Interviewer: The target is a transcriptional regulator of the NrdR family, from Methylobacteriaceae.

Target sequence: MICPKCSSDTRVIDSRPHEDDSGVIRRRRECVACGHRFVTQEGTINIAGMRAKRRRAQAAYLARLDPAVKAARVAASNLRRDAKTEAGETGRPLVEVLRAWNLPPAASSSQRSPA

Starting minibinder: SREEVRRIFEQLREVLLGNFWSDDELEDLFEDALSYFPHNSLEIIFEEDGTVVYILTVLEDGRRFTLRVVAGPDGLVREAEFREEPN

Predicted complex (target, then binder):
């Protein structure tokens, strides 16, 4: 595991089972070079409890945005959901579908409405 | 192949950088991308300021490929750095 600040090696200074997911281990790590401390979770890809907690936090953030900004982010999210469906149906990597759909960074986003 | 890892990781950088993403969207995207390579890992690092760092690793044909993606608490992907090195 490399340091998120400087990419040097890190060491584990604490390990505990995840509070919300017994299949996940929460670790506190420290960079051997810069001393930066951070928390990691070890498991496959699903960190169900952490995912749910952060989903709630991001939903609260989204609810406080200006309506136009919120609408744009919701529209982008809808497009990405549709791209995920397309990737699954065609066997293409999701990133390839997203790139091919030419998602504009700031312009009218919905011109590539998926099927 | 090494070329396929390079292609997918560069596409990830291009699509992600400068855009807002939910945690679910990022994890879905990374899980999908990594599923094409049998020797992979995803590390998720939660920083105290609300920043989340994703480190994707693929071992392929004697090389280690790493993509580091930094997302703010608001979901903005601010950094996406690709490295490869001998394994």
């Amino acid at each position: 595991m490399i340091c998120p600040k400087c990419s040097s090696d890190t060491r584990v200074i604490d390990s505990r089972p995840h509070e919300d997911d017994s299949g996940v281990i929460r670790r506190r790590r420290e960079c051997v070079a810069c001393g930066h401390r951070f928390v990691t979770q070890e498991g496959t890809i699903n960190i169900a409890g952490m995912r749910a907690k952060r989903r709630r936090a991001q939903a609260a953030y989204l609810a406080r945005l200006d309506p136009a900004v919120k609408a744009a982010r919701v529209a982008a999210s809808n497009l990405r959901r549709d791209a995920k469906t397309e990737a699954g149906e065609t066997g293409r990597p999701l990133v390839e579908v997203l790139r091919a759909w030419n998602l504009p960074p700031a312009a009218s986003s919905s011109q590539r409405s998926p099927a | 192949s090494r070329e396929e890892v390079r292609r997918i990781f560069e596409q990830l950088r291009e699509v992600l950088l400068g855009n807002f993403w939910s945690d679910d969207e990022l994890e879905d995207l990374f899980e999908d991308a990594l599923s094409y390579f049998p020797h992979n890992s995803l590390e998720i690092i939660f920083e105290e300021d609300g920043t989340v760092v994703y480190i994707l690793t693929v071992l392929e044909d004697g090389r280690r490929f790493t993509l580091r993606v930094v997302a703010g608490p608001d979901g903005l992907v601010r950094e996406a750095e690709f490295r490869e090195e001998p394994n």

Designer: Every structure and effect here comes from computational prediction, not measurement.

Interviewer: What does R7H+L29F+G50E do? Binder R7, in helix 1, pairs with target E96. L29, in helix 2, rests on target L94, V95 and L98, and G50, in strand 3, grazes target R54.

Designer: It is predicted to be strongly deleterious. H7 hydrogen-bonds to E96, E50 makes a backbone hydrogen bond with R54, and F29 keeps the leucine's partners. Binder W21 loses target L98, so the bulkier ring may crowd that patch.

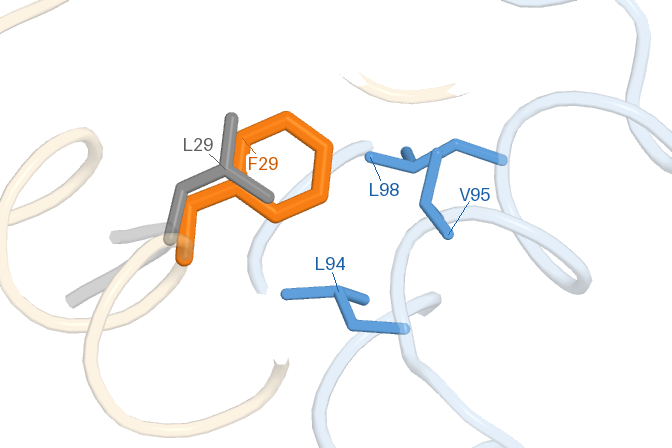
L29F beside target L94, V95 and L98, with the old side chain gray, the new one orange and target residues blue. The close-ups each come from a single predicted structure, whose polar contacts are dashed; a bond that most other predictions lack is treated as absent in the text.

Interviewer: And R7H+Q11L+E43R? Binder Q11, in helix 1, lies against target V95 and R99, while E43, in strand 2, brushes target M1.

Designer: The prediction is neutral, so the baseline stays. L11 adds contact with target E96, R43 packs against M1, and H7 again trades a salt bridge for a hydrogen bond. That bridge seems dispensable.

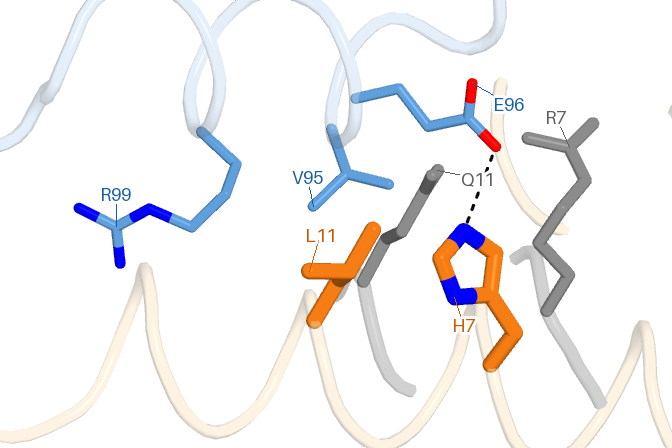
Q11L and R7H with target V95, E96 and R99.

Interviewer: What about W21D+I44P+R68I? Binder W21, in strand 1, contacts target R80 and L98. I44, in strand 2, has no regular partner, and R68, in strand 4, hydrogen-bonds to target P4's backbone.

Designer: This candidate is predicted to be deleterious. The binder shifts, D21 pairs with target R73, P44 skims target R51, and I68 loses contact. A salt bridge may not replace the ring's packing, and proline may disrupt the strand.

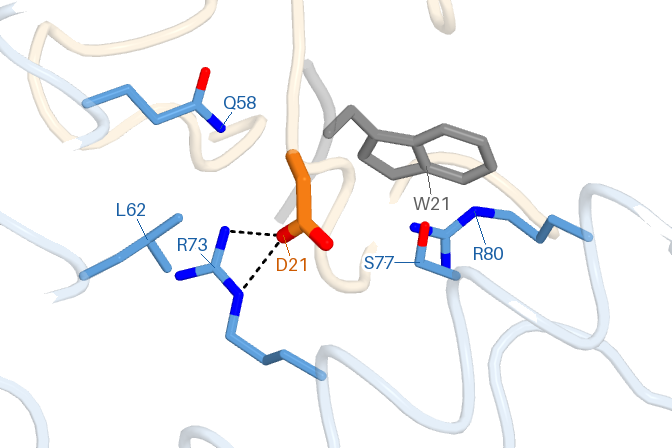
W21D near target R73, S77 and R80, with the old binder overlaid on the new pose.

Interviewer: Next is F20H+E47R+G72W. Binder F20, in strand 1, lies on target R73 and makes a backbone hydrogen bond with target R80. E47, in strand 2, grazes target P4 and H36; G72, in strand 4, has no lasting contact.

Designer: These swaps are predicted to be beneficial and enter the baseline. H20 preserves the old contacts, R47 has no partner, and W72 gains a backbone hydrogen bond with target R54. That may help anchor the sheet, though no swap is isolated.

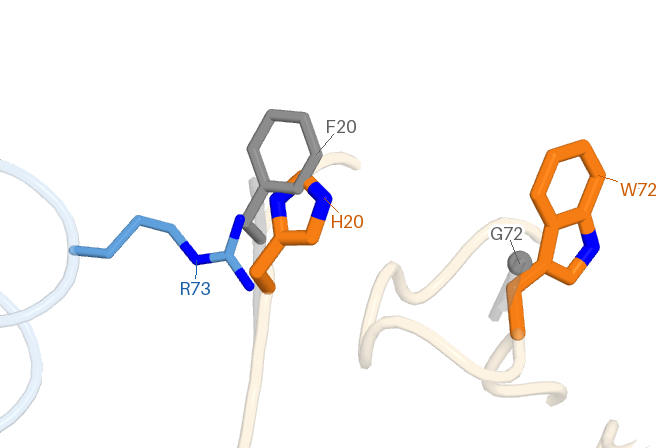
F20H and G72W, shown with target R73.

Interviewer: How does E14A+H20W+L29W+G50Y fare? Binder E14, in helix 1, pairs with target R99, and G50 now has a backbone bond to target R54.

Designer: It is predicted to be strongly deleterious. A14 loses contact, W20 reaches target Y61, and Y50 adds target M50 and K53. The binder shifts, W29 moves to target R80 and W101, and binder I8, L12 and V15 all leave target V95. Tryptophan probably overfills the leucine's space.

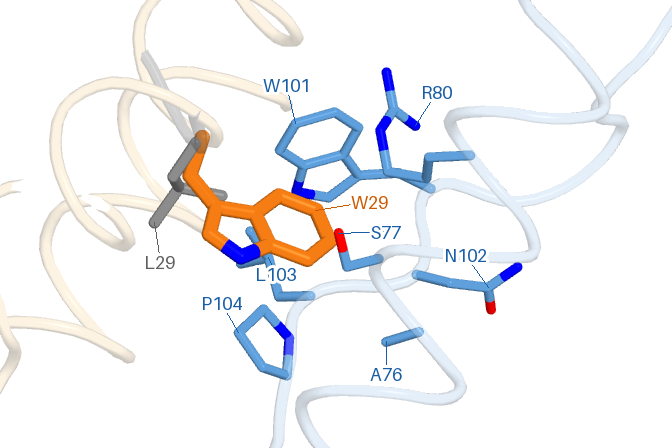
L29W near target R80 and W101, with the old binder overlaid on the new pose.

Interviewer: And L12I+E14L+D23E+L29W? Binder L12, in helix 1, touches target V95. D23, in helix 2, pairs with target R54 and hydrogen-bonds to target Q58.

Designer: Strongly deleterious is the prediction, with no reliable binding position. Bulk at binder position 29 is again a suspect, as is losing E14's charge.

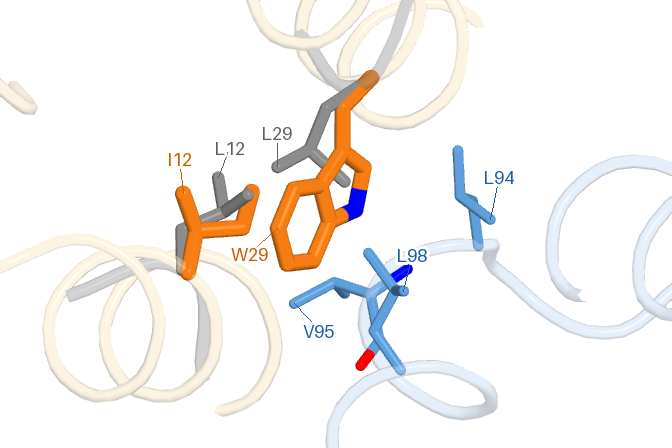
L29W and L12I by target L94, V95 and L98, placed on the baseline's pose.

Interviewer: What of W21Y+Y36I+A71Q+P73N? Binder Y36, in helix 2, hydrogen-bonds to target G91's backbone and covers target P93. A71, in strand 4, brushes target R54, and loop residue P73 meets target Y61.

Designer: The set is predicted to be deleterious, and the pose moves. Y21 keeps only target R80, Q71 hydrogen-bonds to R54, and N73 leaves Y61. I36 retains P93, but its side chain cannot donate a hydrogen bond to G91, which may be the cost.

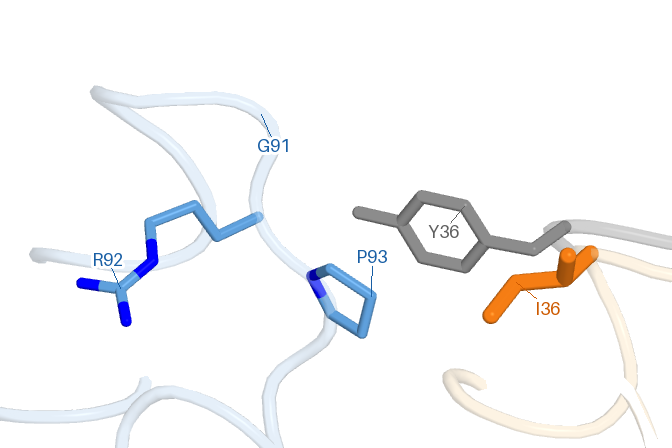
Y36I beside target G91, R92 and P93.

Interviewer: Then W21D+G50Q+T51Y? Binder W21 still sits on target R80 and L98, while T51, in strand 3, just reaches target R54.

Designer: It is predicted to be strongly deleterious, and no convincing complex emerges. Losing the ring at binder position 21 may contribute, as may replacing the compact, flexible G50.

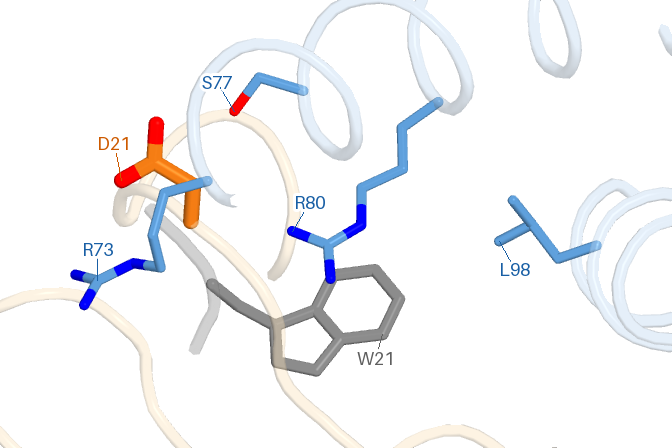
W21D near target R80 and L98, placed on the baseline's pose.

Interviewer: Consider Q11N+H20F+D23V+E27Q. Binder E27, in helix 2, pairs with target R51, as D23 does with target R54.

Designer: The predicted effect is deleterious. N11 hydrogen-bonds to target R99, and F20 keeps the histidine's contacts. V23 and Q27 still pack against the arginines, but their salt bridges vanish. Removing both acids probably suits this positive surface poorly.

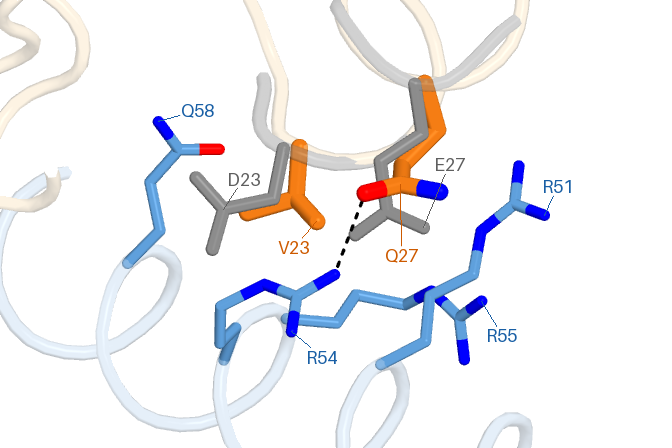
D23V and E27Q with target R51, R54, R55 and Q58, the old binder overlaid on the new pose.

Interviewer: And E27Q+D28Y+L29N, all in helix 2? Binder D28 forms a salt bridge with target K84, next to L29's nonpolar contacts.

Designer: This too is predicted to be deleterious. Q27 only skims target I47 and R51, Y28 packs against K84 and target L94, and N29 loses target V95 and L98. Polar asparagine is likely a poor match for that greasy patch.

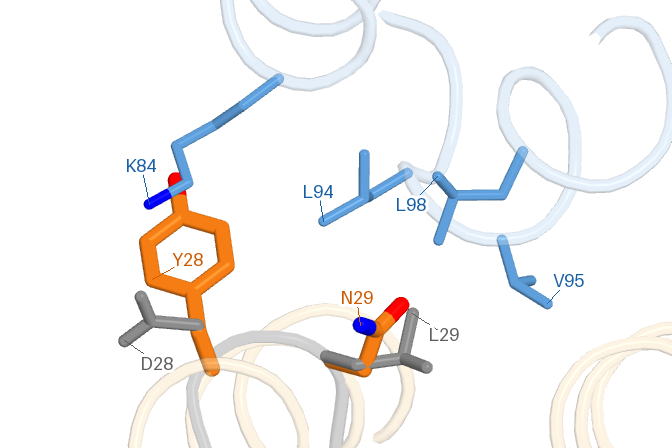
L29N and D28Y with target K84, L94, V95 and L98, the old binder overlaid on the new pose.

Interviewer: What does N19Q+S22L+Y36R+N87Q do? Binder N19, in strand 1, grazes target R80, and loop residue S22 grazes target Q58. Y36 holds target G91 and P93; terminal N87 has no partner.

Designer: The combination is predicted to be beneficial and becomes the baseline. Q19, L22 and Q87 touch little or nothing. R36 keeps P93 and hydrogen-bonds to the backbones of target G91 and R92, while binder W21 gains a backbone bond with Q58. Those bonds may help, but the credit cannot be divided.

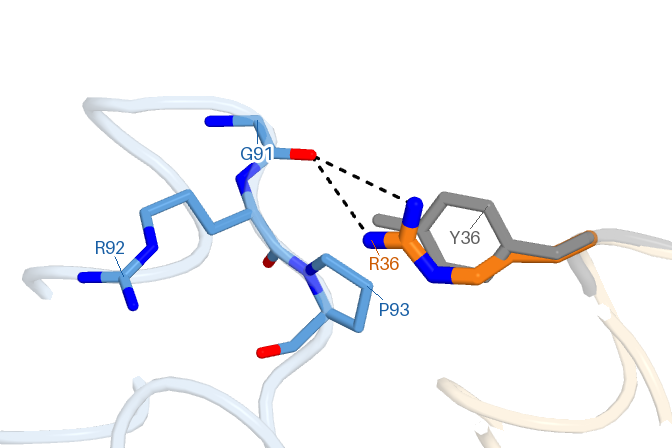
Y36R with target G91, R92 and P93, the old binder overlaid on the new pose.

Interviewer: How about W21E+D23Y+E27T? Those binder positions hold target R80, L98, Q58, R54 and R51.

Designer: It is predicted to be strongly deleterious, leaving no dependable pose. Removing the tryptophan and both acids facing the arginines probably strips away too much support.

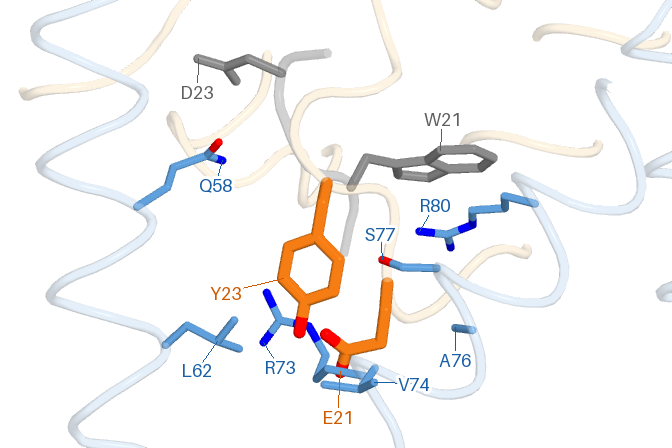
W21E and D23Y near target Q58, R73 and R80, placed on the baseline's pose.

Interviewer: And D23E+E25H+P73D+D74F? Binder E25, in helix 2, pairs with target R80 and hydrogen-bonds to target S77. In the loop, P73 now skims target R54 and Q58, and D74 hydrogen-bonds to target Y61.

Designer: The swaps are predicted to be strongly deleterious. D73 meets Y61, and F74 spreads over target R54, A57, Q58 and Y61. However, H25 loses R80, and E23 keeps R54 but loses Q58. Extra packing apparently cannot replace those polar links.

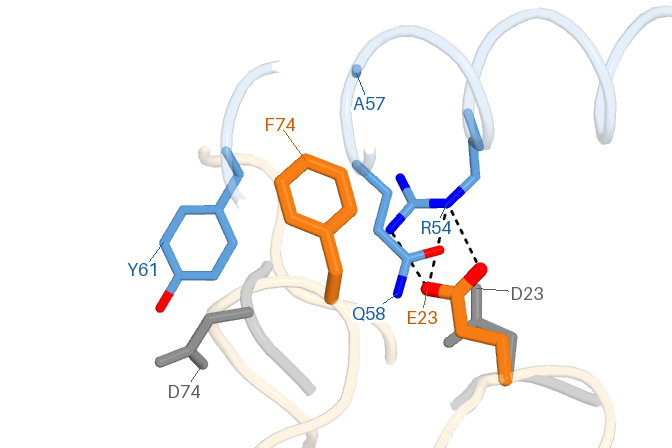
D74F and D23E with target R54, A57, Q58 and Y61, the old binder overlaid on the new pose.

Interviewer: What about W21F+I44E+F46E? In binder strand 2, I44 brushes target R51, and F46 lies on target M50 and R54.

Designer: This one is predicted to be neutral, so nothing carries forward. The pose shifts and F21 keeps only target R80. E44 pairs with R51 and R54, and E46 with R54, so new salt bridges may offset lost packing.

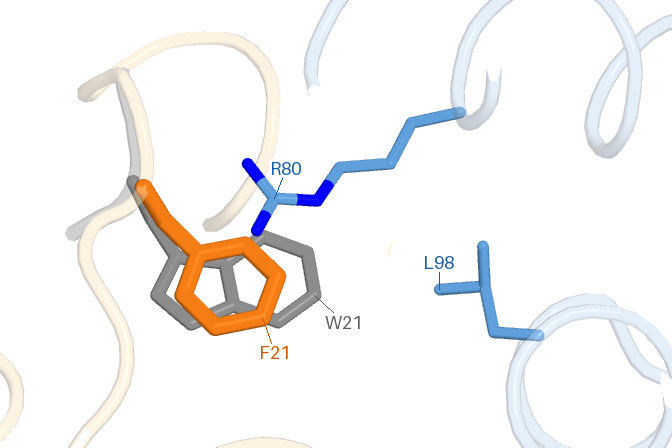
W21F beside target R80 and L98.

Interviewer: Next, L12A+D23E+D24N+F46H. Binder D24, in helix 2, forms a salt bridge with target R55, and L12 rests on target V95.

Designer: A deleterious effect is predicted. A12 hardly reaches V95, H46 keeps only target M50, N24 loses contact, and E23 packs on target R51 and R54 without a salt bridge. Both the nonpolar and charged patches seem to suffer.

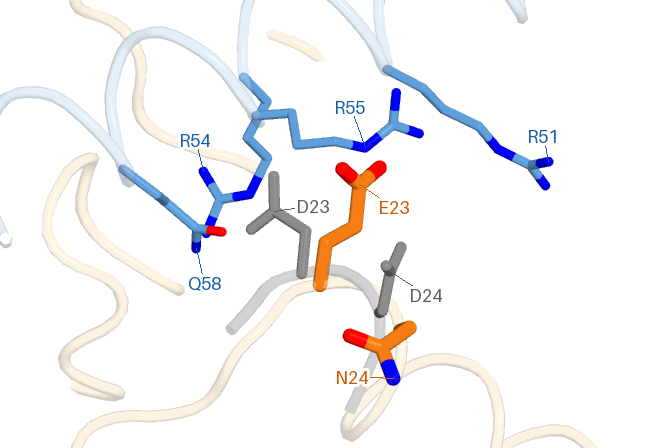
D23E and D24N with target R51, R54, R55 and Q58.

Interviewer: And R7T+E25L+F46A+W72D? These binder residues meet target E96, S77 and R80, M50 and R54, and R54, respectively.

Designer: The candidate is predicted to be deleterious, with a shifted pose. T7 loses contact, A46 keeps only M50, and D72 preserves the backbone bond. L25 touches S77 but cannot pair with R80, again suggesting that an acid belongs there.

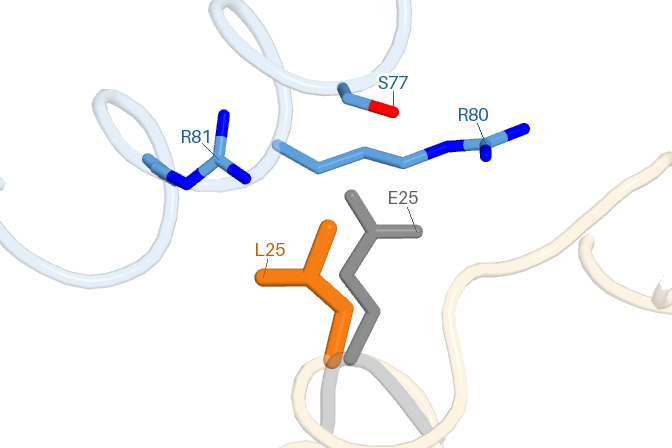
E25L near target S77, R80 and R81, with the old binder overlaid on the new pose.

Interviewer: What does I8Y+H20V+L22T+R36Y do? Binder I8, in helix 1, touches target P93 and V95, L22 skims target Q58 and S77, and H20 and R36 keep their earlier partners.

Designer: It is predicted to be deleterious. Y8, V20 and Y36 retain the same contacts, and T22 still grazes Q58. The binder shifts, breaking its R7 bridge to target E96 and its W21 bond to Q58, but the contacts identify no clear culprit.

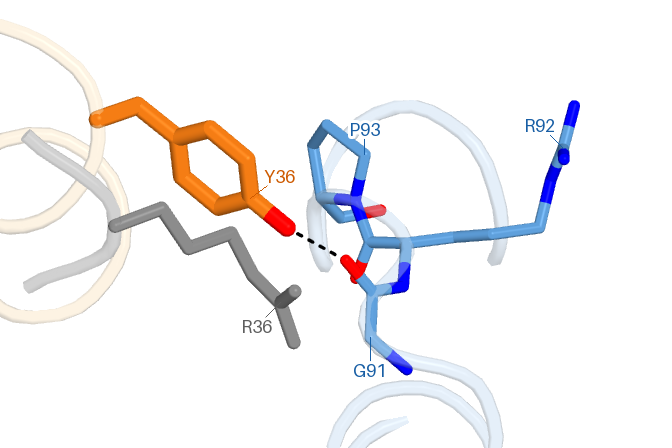
R36Y beside target G91, R92 and P93.

Interviewer: And L12F+L22V+E27L+P73H? Binder L12 contacts target V95 and E27 pairs with target R51, while L22 and P73 touch only lightly.

Designer: Here the prediction is strongly deleterious, with no trustworthy placement. Phenylalanine might crowd V95, but there are no contacts to confirm that.

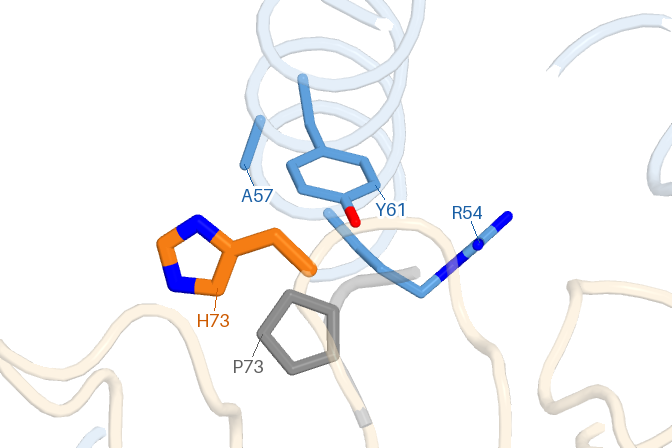
P73H near target R54, A57 and Y61.

Interviewer: What about E4R+E27F+F30L? Binder E27 pairs with target R51. E4, in helix 1, and F30, in helix 2, have no regular target partner.

Designer: The trio is predicted to be beneficial and joins the baseline. R4 brushes target P93, L30 remains out of contact, and F27 packs against R51. Binder D23 switches its salt bridge from target R54 to R51. An aromatic ring can suit arginine, perhaps especially when a neighboring acid balances the charge, though no swap is isolated.

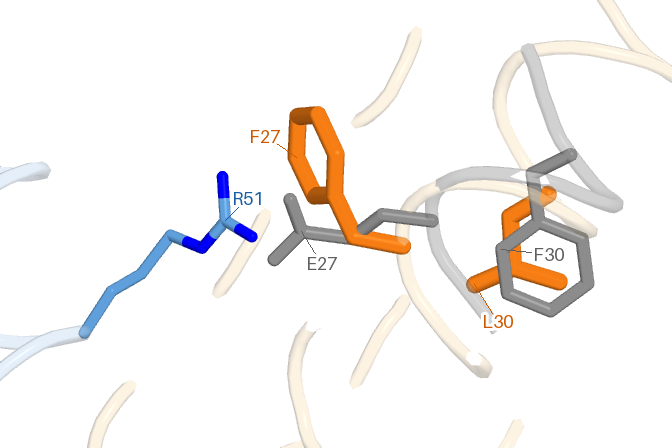
E27F and F30L, shown with target R51.

Interviewer: Which design comes out best?

Designer: This latest baseline, predicted to be far better than the start, with a confidently modelled interface. It carries E4R+N19Q+F20H+S22L+E27F+F30L+Y36R+E47R+G72W+N87Q.

Final sequence: SRERVRRIFEQLREVLLGQHWLDDELFDLLEDALSRFPHNSLEIIFREDGTVVYILTVLEDGRRFTLRVVAWPDGLVREAEFREEPQ

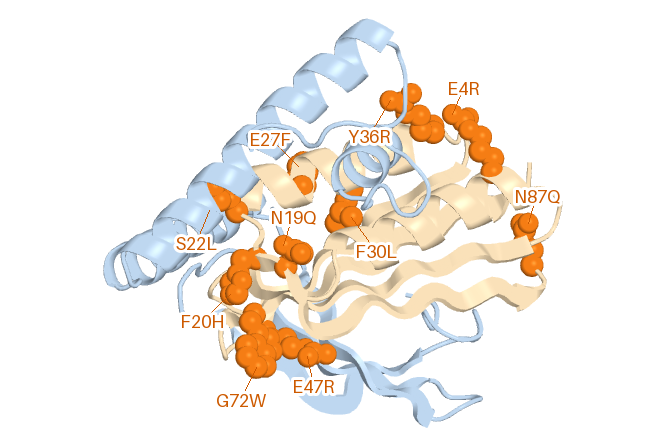
The final complex, with the target pale blue, the binder pale orange and changed side chains as orange spheres.

Interviewer: What does this target want from a binder?

Designer: The predictions favor nonpolar packing beside charge pairing, though grouped swaps make each preference an inference. Binder L12, V15 and L29 cover the patch around target L94, V95 and L98, where medium aliphatic side chains seem best. Binder position 21 favors an aromatic ring against target R80.

Acids belong opposite the target's positive residues: binder D23 and D24 facing R51 and R55, E25 facing R80, D28 facing K84, and E14 facing R99. Binder position 27 can be aromatic with nearby acids intact. Position 36 favors a long hydrogen-bond donor toward the backbone of target G91 and R92, while binder G50 and W72 make backbone bonds with target R54.

The changes to avoid in the binder are bulky or polar residues at 29, acids at 21, larger residues at 50, and replacing D23 or E25.